User: The target is the purine-binding chemotaxis protein CheW from Halanaerobium, possibly just one domain of it: MSKDNNDLSRKQYITFSLGQERYGIELNEGKEILLPPEITRVPNTPDYVKGVINLRGGVITILDFKDILGIEKNKNDGYKKEENRIIITTIGNITSGFMVDQMQGILTLAGEDIEKENKNEMKSEFIKGIYTEANNVIPIIDLKRLISSRKEAI

The starting design is a 71-residue minibinder: MNEELKFYFMIFIAIFIQFSDYFEDNWEEFVDEFIDLIEEKSGEEFDEEEFEELKDLFKELAEEILKKKQQ

Predicted starting complex, target first:
Amino acid sequence: MSKDNNDLSRKQYITFSLGQERYGIELNEGKEILLPPEITRVPNTPDYVKGVINLRGGVITILDFKDILGIEKNKNDGYKKEENRIIITTIGNITSGFMVDQMQGILTLAGEDIEKENKNEMKSEFIKGIYTEANNVIPIIDLKRLISSRKEAI
Amino acid sequence: MNEELKFYFMIFIAIFIQFSDYFEDNWEEFVDEFIDLIEEKSGEEFDEEEFEELKDLFKELAEEILKKKQQ
């Protein structure tokens, strides 16, 4: 049987909505999903910084995926605030929270199910692949690259 | 230093390190606004002397963070 040399190609992805679009991150990058607590706004921070929360005595910076990815925010969008969630992620030693509009379940995908993203696309620099299901396009976010781009000054 | 103030130092460090490029040229303004945040959220009213001490501490911390960034 020649196909059994790498049988770990399938991965699970947490999916969620950002506006009218569905996105995913690798399941192993998401450590915890919270109902959003009161977020402490820290003035004079970049626009994509929602603020911070106290999670079990630690400070977690809460970021807005829509601002980072350049997704348009519509004031009259029909999403419901009570469906908002924060996904706590840990990449290396950096723990961050990301606000999402609505959790949309878990997908299990093989590597061949995901088309590689064109690296010359400026709005897609944080997208590492795309899964297409019928008429639904689900970009997979490259959290490692996204977090690294926020720390270049270190 | 009480536990609440320690938490605000943790916030300052986390934000300033994570976004140091953003603050390089205007970090003094951030320090001023951050001390105002502490006063607002803690319910403490710092007198003028306490305010200046906090400002000096955060200024030194910001300078140390920026200095390490250049190494």

How does it sit on the target?

Expert: Its first helix lays Phe7, Met10, Ile11, Ala14 and Ile15 across the target strands bearing Val52, Asn54 and Val59, while its Gln18 hydrogen-bonds to target Thr61. Binder Phe19, in a loop, nestles among target Pro46, Tyr48, Val49 and Thr61. The second helix follows the target loop from Val42 to Pro46, using Tyr22, Phe23, Phe30, Glu33 and Phe34.

All structures and binding effects here are computed, not measured, however plausible they seem.

User: With that design as the reference, what does I11E do?

Expert: Predicted affinity falls sharply. Binder Ile11 rests on target Val52 and Val59, and with glutamate there the mutant has no reliable binding pose. Burying a charge against two valines is probably too costly.

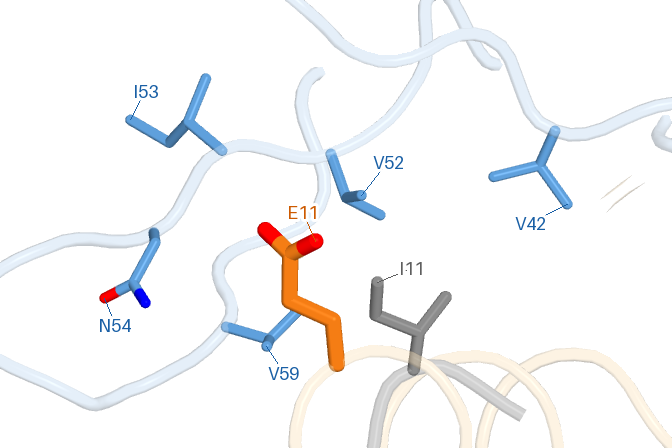
I11E near target Val52 and Val59, with the old side chain gray, the new one orange and target residues blue. Only one of the repeated predictions is pictured each time, with dashes for its possible hydrogen bonds; some don't hold up in repeat predictions, and the text doesn't count them.

User: What about F7Y?

Expert: Predicted affinity rises, and this mutant becomes the reference. Binder Tyr7 keeps the phenylalanine's contacts with target Asn54 and Val59 and adds a hydrogen bond to the Asn54 backbone. The hydroxyl seems to supply a polar contact without sacrificing ring packing.

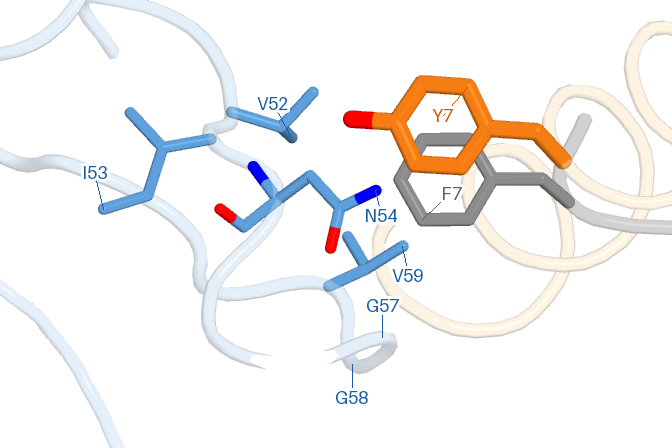
F7Y beside target Asn54 and Val59.

User: And M10P, F19T, D21G and F34E together?

Expert: Predicted affinity falls steeply, and no dependable pose remains. In the reference, binder Met10 covers target Val59, Phe19 fills the site around target Tyr48, Asp21 grazes target Lys151, and Phe34 meets target Val42. Proline and glycine can destabilize helices, and two rings are gone, so no single substitution can be blamed.

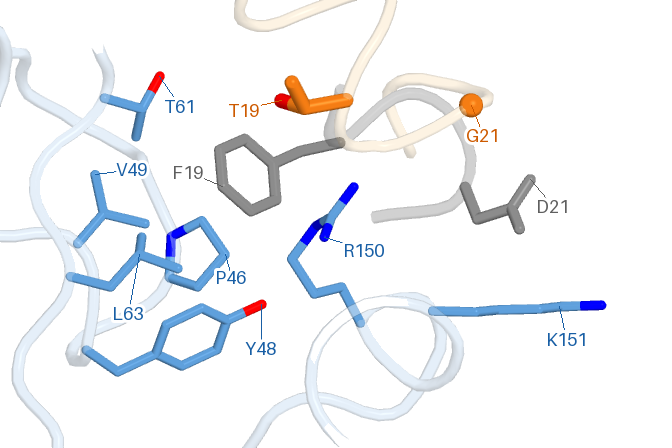
F19T and D21G, laid onto the earlier design's pose, near target Tyr48, Val49 and Lys151.

User: How does D21A fare alone?

Expert: Predicted affinity falls. Binder Asp21 only brushes target Lys151, whereas alanine settles against target Ala153. The contacts don't readily explain the loss, though the acid may offer a loose attraction to the lysine.

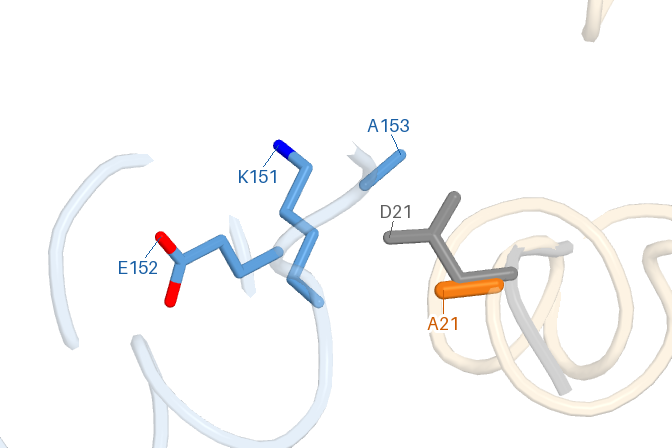
D21A near target Lys151 and Ala153.

User: What happens with F19M and E29L?

Expert: There is a large fall in predicted affinity, with no trustworthy pose. Binder Glu29 hardly reaches target Asn44, while Phe19 is surrounded by target Pro46, Tyr48, Val49 and Thr61. Flexible methionine may replace that flat ring poorly, but the two substitutions aren't separated.

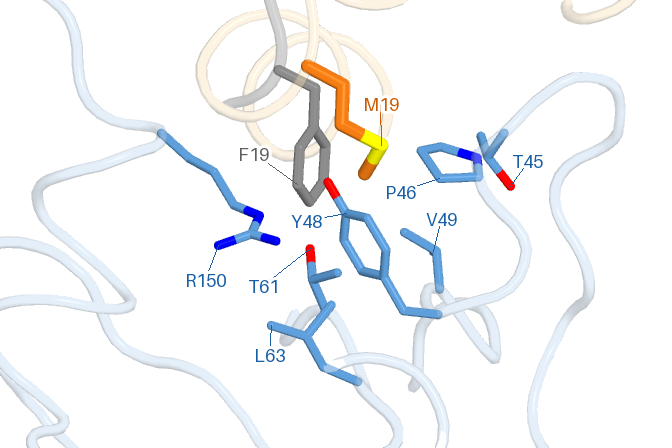
F19M among target Pro46, Tyr48, Val49 and Thr61.

User: And S20P?

Expert: Predicted affinity is essentially unchanged, so the reference stays. Neither serine nor proline at binder position 20 holds a lasting target contact. It lies at the start of the second helix, where proline is often tolerated.

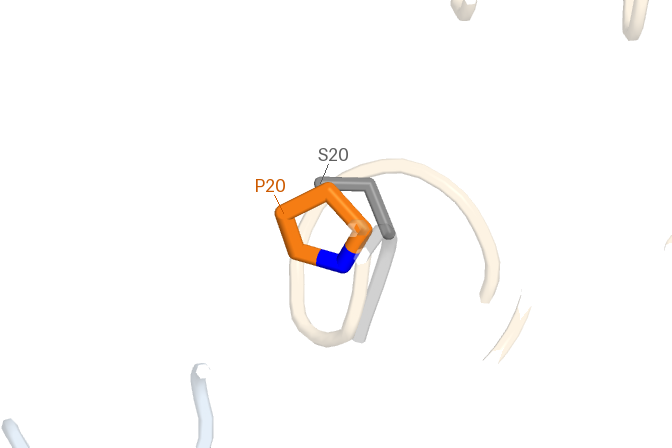
S20P, with no target residue close enough to be drawn.

User: What does L37F do?

Expert: Predicted affinity rises, making this the reference. In the binder's second helix, Leu37 touches target Pro43, and the larger phenylalanine also reaches Thr40, plausibly covering more of that loop. Elsewhere, binder Met10, Ile15 and Phe19 pick up target Gly58, Thr45 and Leu63, respectively. Binder Tyr7 loses its hydrogen bond, so that bond appears dispensable.

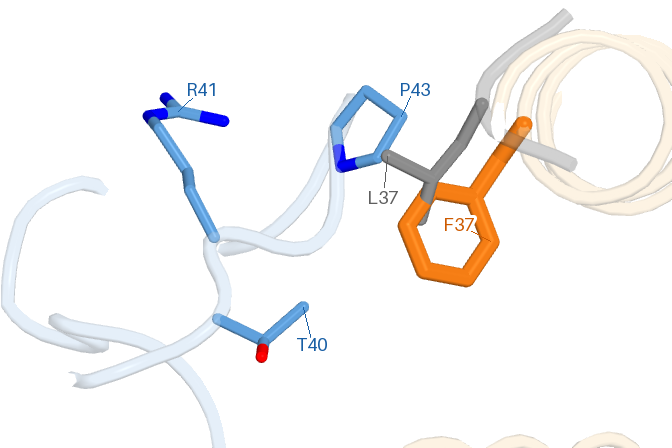
L37F beside target Thr40 and Pro43.

User: What about Y7I?

Expert: Predicted affinity falls. Binder Tyr7 lies against target Asn54 and Val59, but isoleucine keeps no stable contact. Binder Ala14 also leaves Val59, although Phe19 gains target Arg150. The shorter, branched side chain probably cannot span the gap that either aromatic ring bridges.

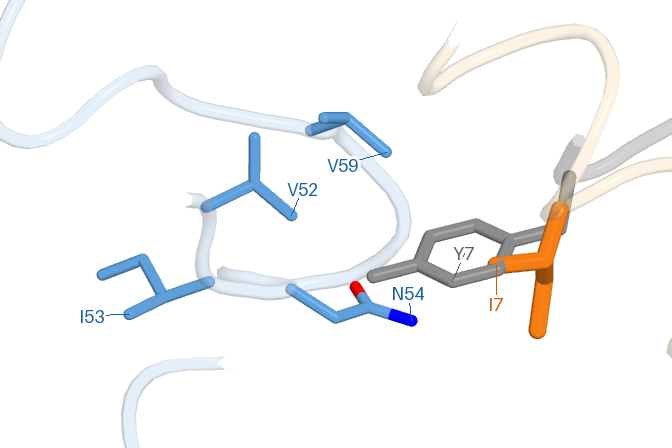
Y7I near target Asn54 and Val59.

User: And Y7F, F19M, F23E and E33A?

Expert: Predicted affinity falls a long way, and the pose becomes uncertain. The binder gives up its Tyr7 hydroxyl, its Phe19 ring, the Phe23 ring on target Thr45, and Glu33's hydrogen bond to target Asn44. F19M again accompanies a large loss, but the others could contribute.

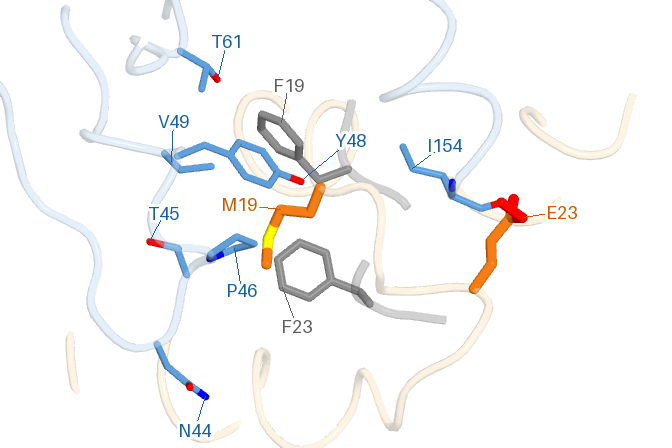
F19M and F23E near target Thr45, Pro46 and Tyr48.

User: How about Q18L, F19S, Y22K and E29D?

Expert: A steep fall in predicted affinity follows, without a credible pose. Binder Gln18 hydrogen-bonds to target Thr61 and Ser96, which leucine's side chain cannot do. Serine and lysine replace the rings of Phe19 and Tyr22, both of which lean on target Pro46, while Glu29 has little contact to lose. The damage may well be shared.

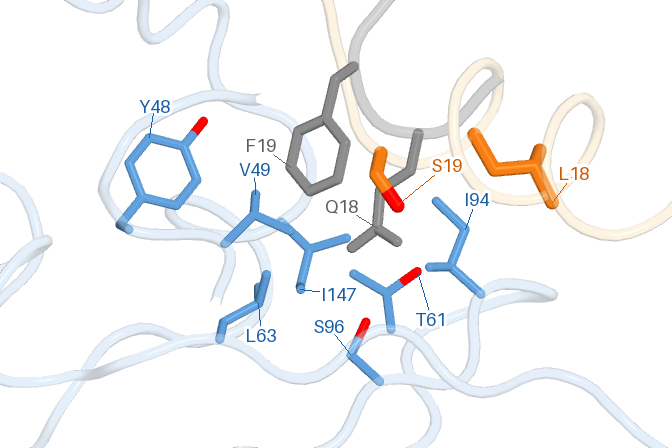
Q18L and F19S, laid onto the earlier design's pose, near target Tyr48, Thr61 and Ser96.

User: What do M10R and I35V do?

Expert: Predicted affinity stays about level, and neither is kept. Binder Met10 lies on target Gly58 and Val59, while arginine merely skims Gly57 and Val59. Binder position 35 has no persistent target contact either way. Methionine's packing seems to matter little.

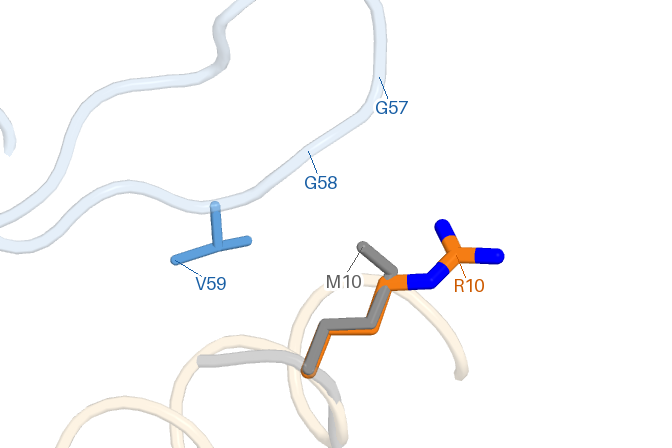
M10R near target Gly57, Gly58 and Val59.

User: And I15S with F37L?

Expert: Predicted affinity falls heavily, leaving no convincing pose. Binder Ile15 sits against target Thr45 and Val52, and Phe37 against target Thr40 and Pro43. Earlier designs dock with Leu37, so small, polar Ser15 is the likelier cause of the lost pose, though it isn't tested alone.

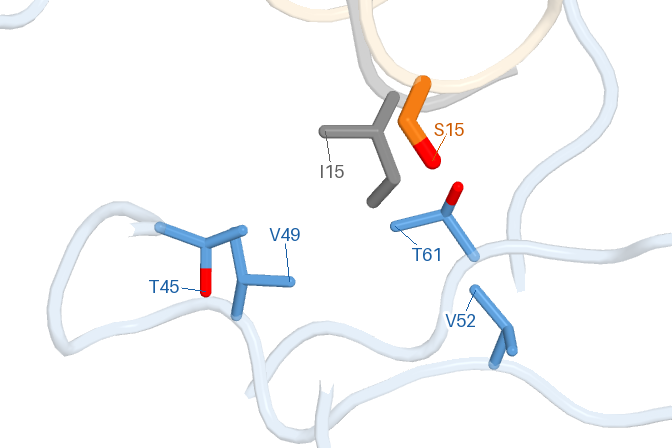
I15S, laid onto the earlier design's pose, near target Thr45 and Val52.

User: What about M10Q?

Expert: Predicted affinity barely moves, and the reference stands. Binder Gln10 keeps target Val59 and trades methionine's contact with Gly58 for a hydrogen bond to the Gly57 backbone. That bond may only repay the cost of taking the amide out of water.

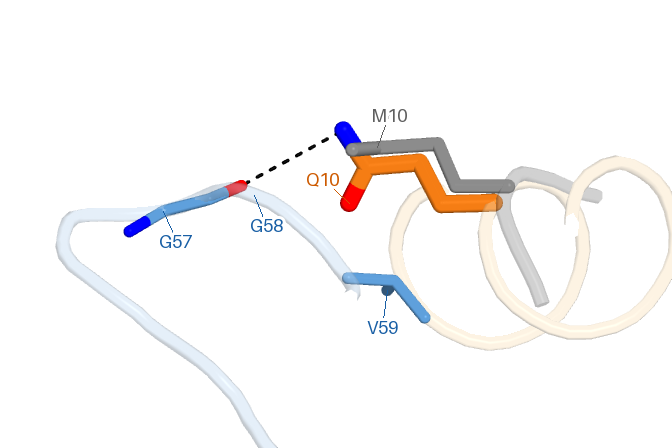
M10Q beside target Gly57, Gly58 and Val59.

User: And K41E?

Expert: There is no clear change in predicted affinity, so it isn't adopted. Lysine and glutamate at binder position 41 both just graze target Thr40, although binder Phe37 gains target Val42. Charge seems unimportant at this edge.

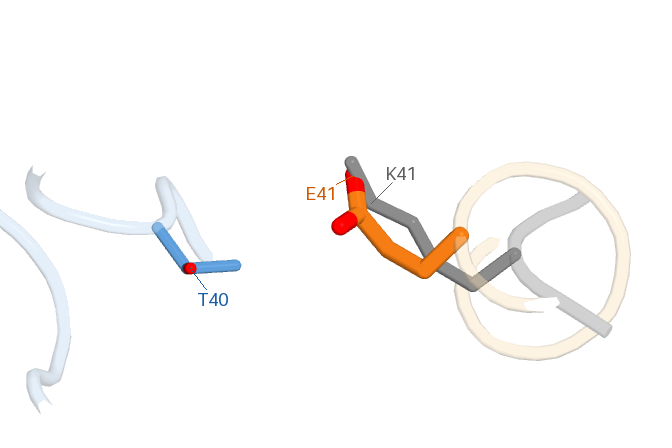
K41E near target Thr40.

User: How does E33Q fare?

Expert: Predicted affinity holds steady, and Glu33 stays. Both binder side chains lie against target Asn44 and hydrogen-bond to it, suggesting that this contact needs no negative charge.

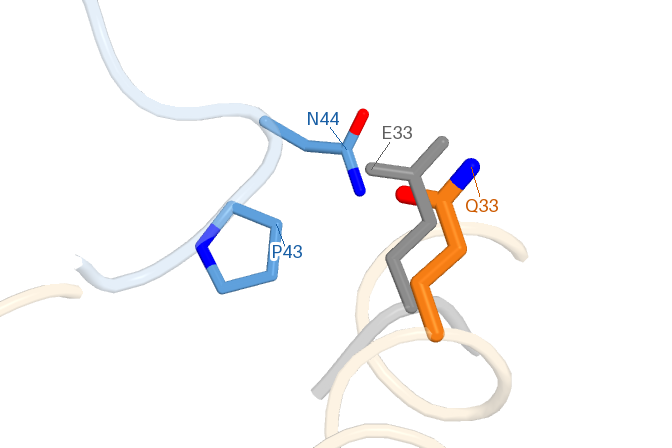
E33Q beside target Pro43 and Asn44.

User: What about N26R and E29S?

Expert: Predicted affinity rises, and both enter the reference. Binder Ser29 hydrogen-bonds to target Asn44, which Glu29 scarcely reaches. Position 26 has no consistent target contact before or after. The new bond is a plausible cause, but arginine also makes this acidic binder less negative, and neither substitution is isolated.

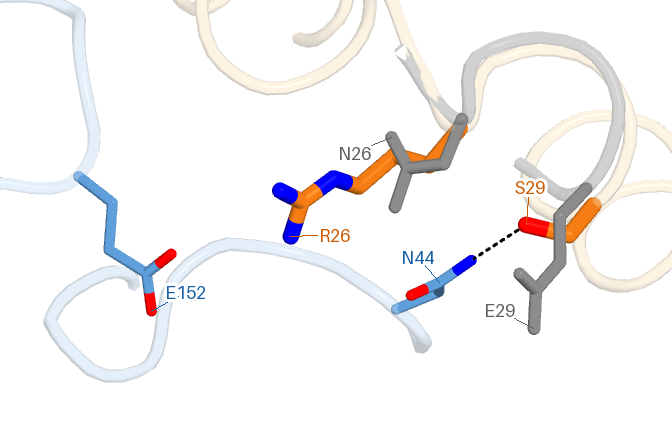
E29S and N26R near target Asn44 and Glu152.

User: What does M10Q do on this reference?

Expert: Predicted affinity is again much the same, so Met10 remains. Binder Gln10 touches target Val59, loses Gly58 and this time forms no hydrogen bond. With arginine's result, that suggests a tolerant position.

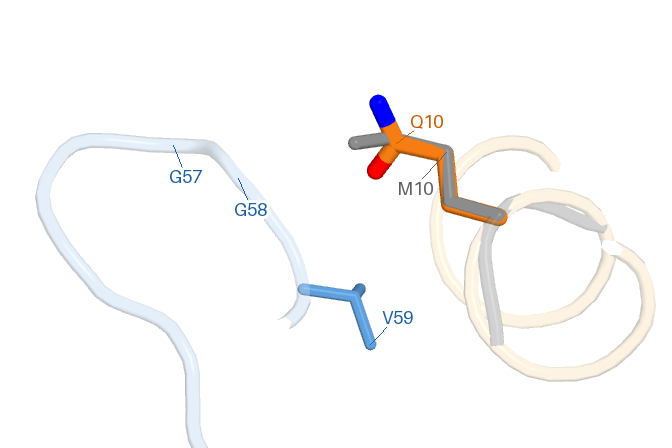
M10Q near target Gly58 and Val59.

User: And A14S, I15V, D21N and Y22D?

Expert: Predicted affinity falls drastically, and no pose is well supported. The binder puts a hydroxyl where Ala14 meets target Val59, shortens Ile15 over target Val52, neutralizes Asp21 beside target Lys151, and swaps the Tyr22 ring on target Thr45 and Pro46 for an acid. Lost nonpolar packing is a likely reason, but the shares are unknown.

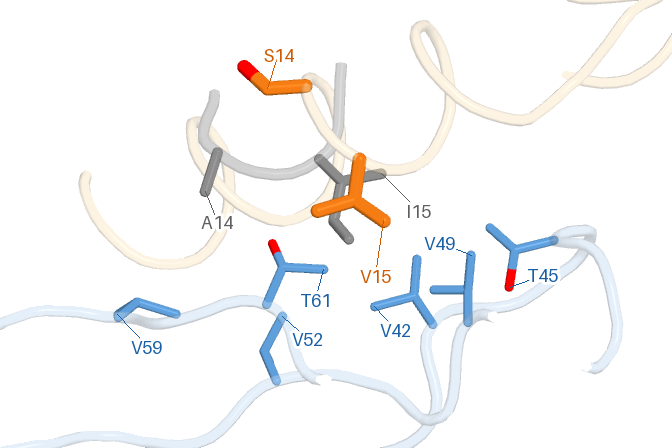
I15V and A14S near target Thr45, Val52 and Val59.

User: What happens with I15L, S20P, Y22W and K59R?

Expert: Predicted affinity rises, and the reference takes all four. Binder Trp22 retains tyrosine's packing on target Thr45 and Pro46 and adds a hydrogen bond to the Asn44 backbone. Leu15 keeps target Thr45 while exchanging Val52 for Val42. Pro20, unlike serine, meets target Lys151, and binder position 59, in the third helix, makes no lasting contact.

Elsewhere, binder Phe37 gains target Val42 as Phe30 loses it, and Phe19 leaves target Thr61. Tryptophan's larger ring and new bond could explain the gain, but no substitution can be credited alone. S20P by itself is neutral on an earlier reference.

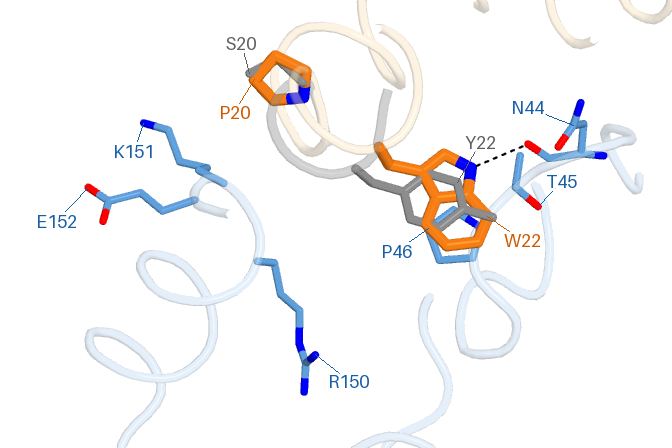
Y22W and S20P near target Asn44, Thr45, Pro46 and Lys151.

User: Which design is best overall?

Expert: That last mutant, with predicted affinity far above the starting design's and a confidently modelled interface. It carries F7Y, I15L, S20P, Y22W, N26R, E29S, L37F and K59R.

Its sequence is: MNEELKYYFMIFIALFIQFPDWFEDRWESFVDEFIDFIEEKSGEEFDEEEFEELKDLFRELAEEILKKKQQ

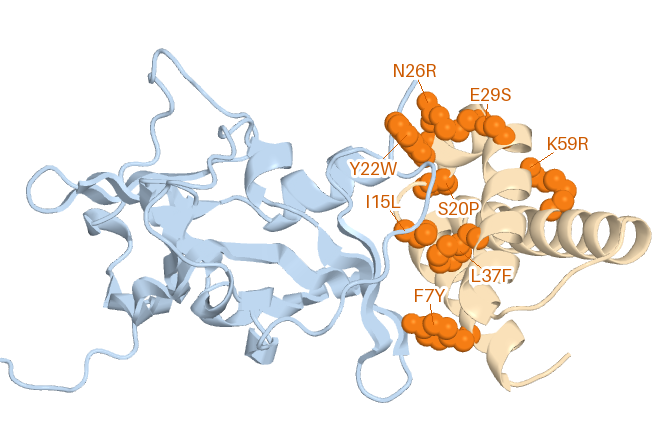
The final complex, with the target pale blue, the binder pale orange and side chains that differ from the start as orange spheres.

User: So what does this target want from a binder?

Expert: The predictions favor a largely nonpolar face with a few polar partners. Over the target's Val52, Asn54 and Val59, they favor an aromatic at binder position 7, preferably tyrosine, and a hydrophobic residue at 11. Along the target loop from Thr40 to Pro46, they favor phenylalanine at binder position 37.

Evidence from combined substitutions is less certain. It supports leucine or isoleucine at binder position 15, phenylalanine at 19 beside target Tyr48, and a large aromatic at 22. The best model also retains binder Ala14, Phe23 and Phe34, pairs Gln18 with target Thr61 and Ser96, and offers Ser29 and Glu33 to target Asn44. Binder positions 10, 20 and 41 tolerate the changes tried, and 33 accepts glutamine.

The predictions argue against an acid at binder position 11, isoleucine at 7 and alanine in place of Asp21. They also disfavor every combination tried that replaces Phe19 or shrinks the side chain at 15.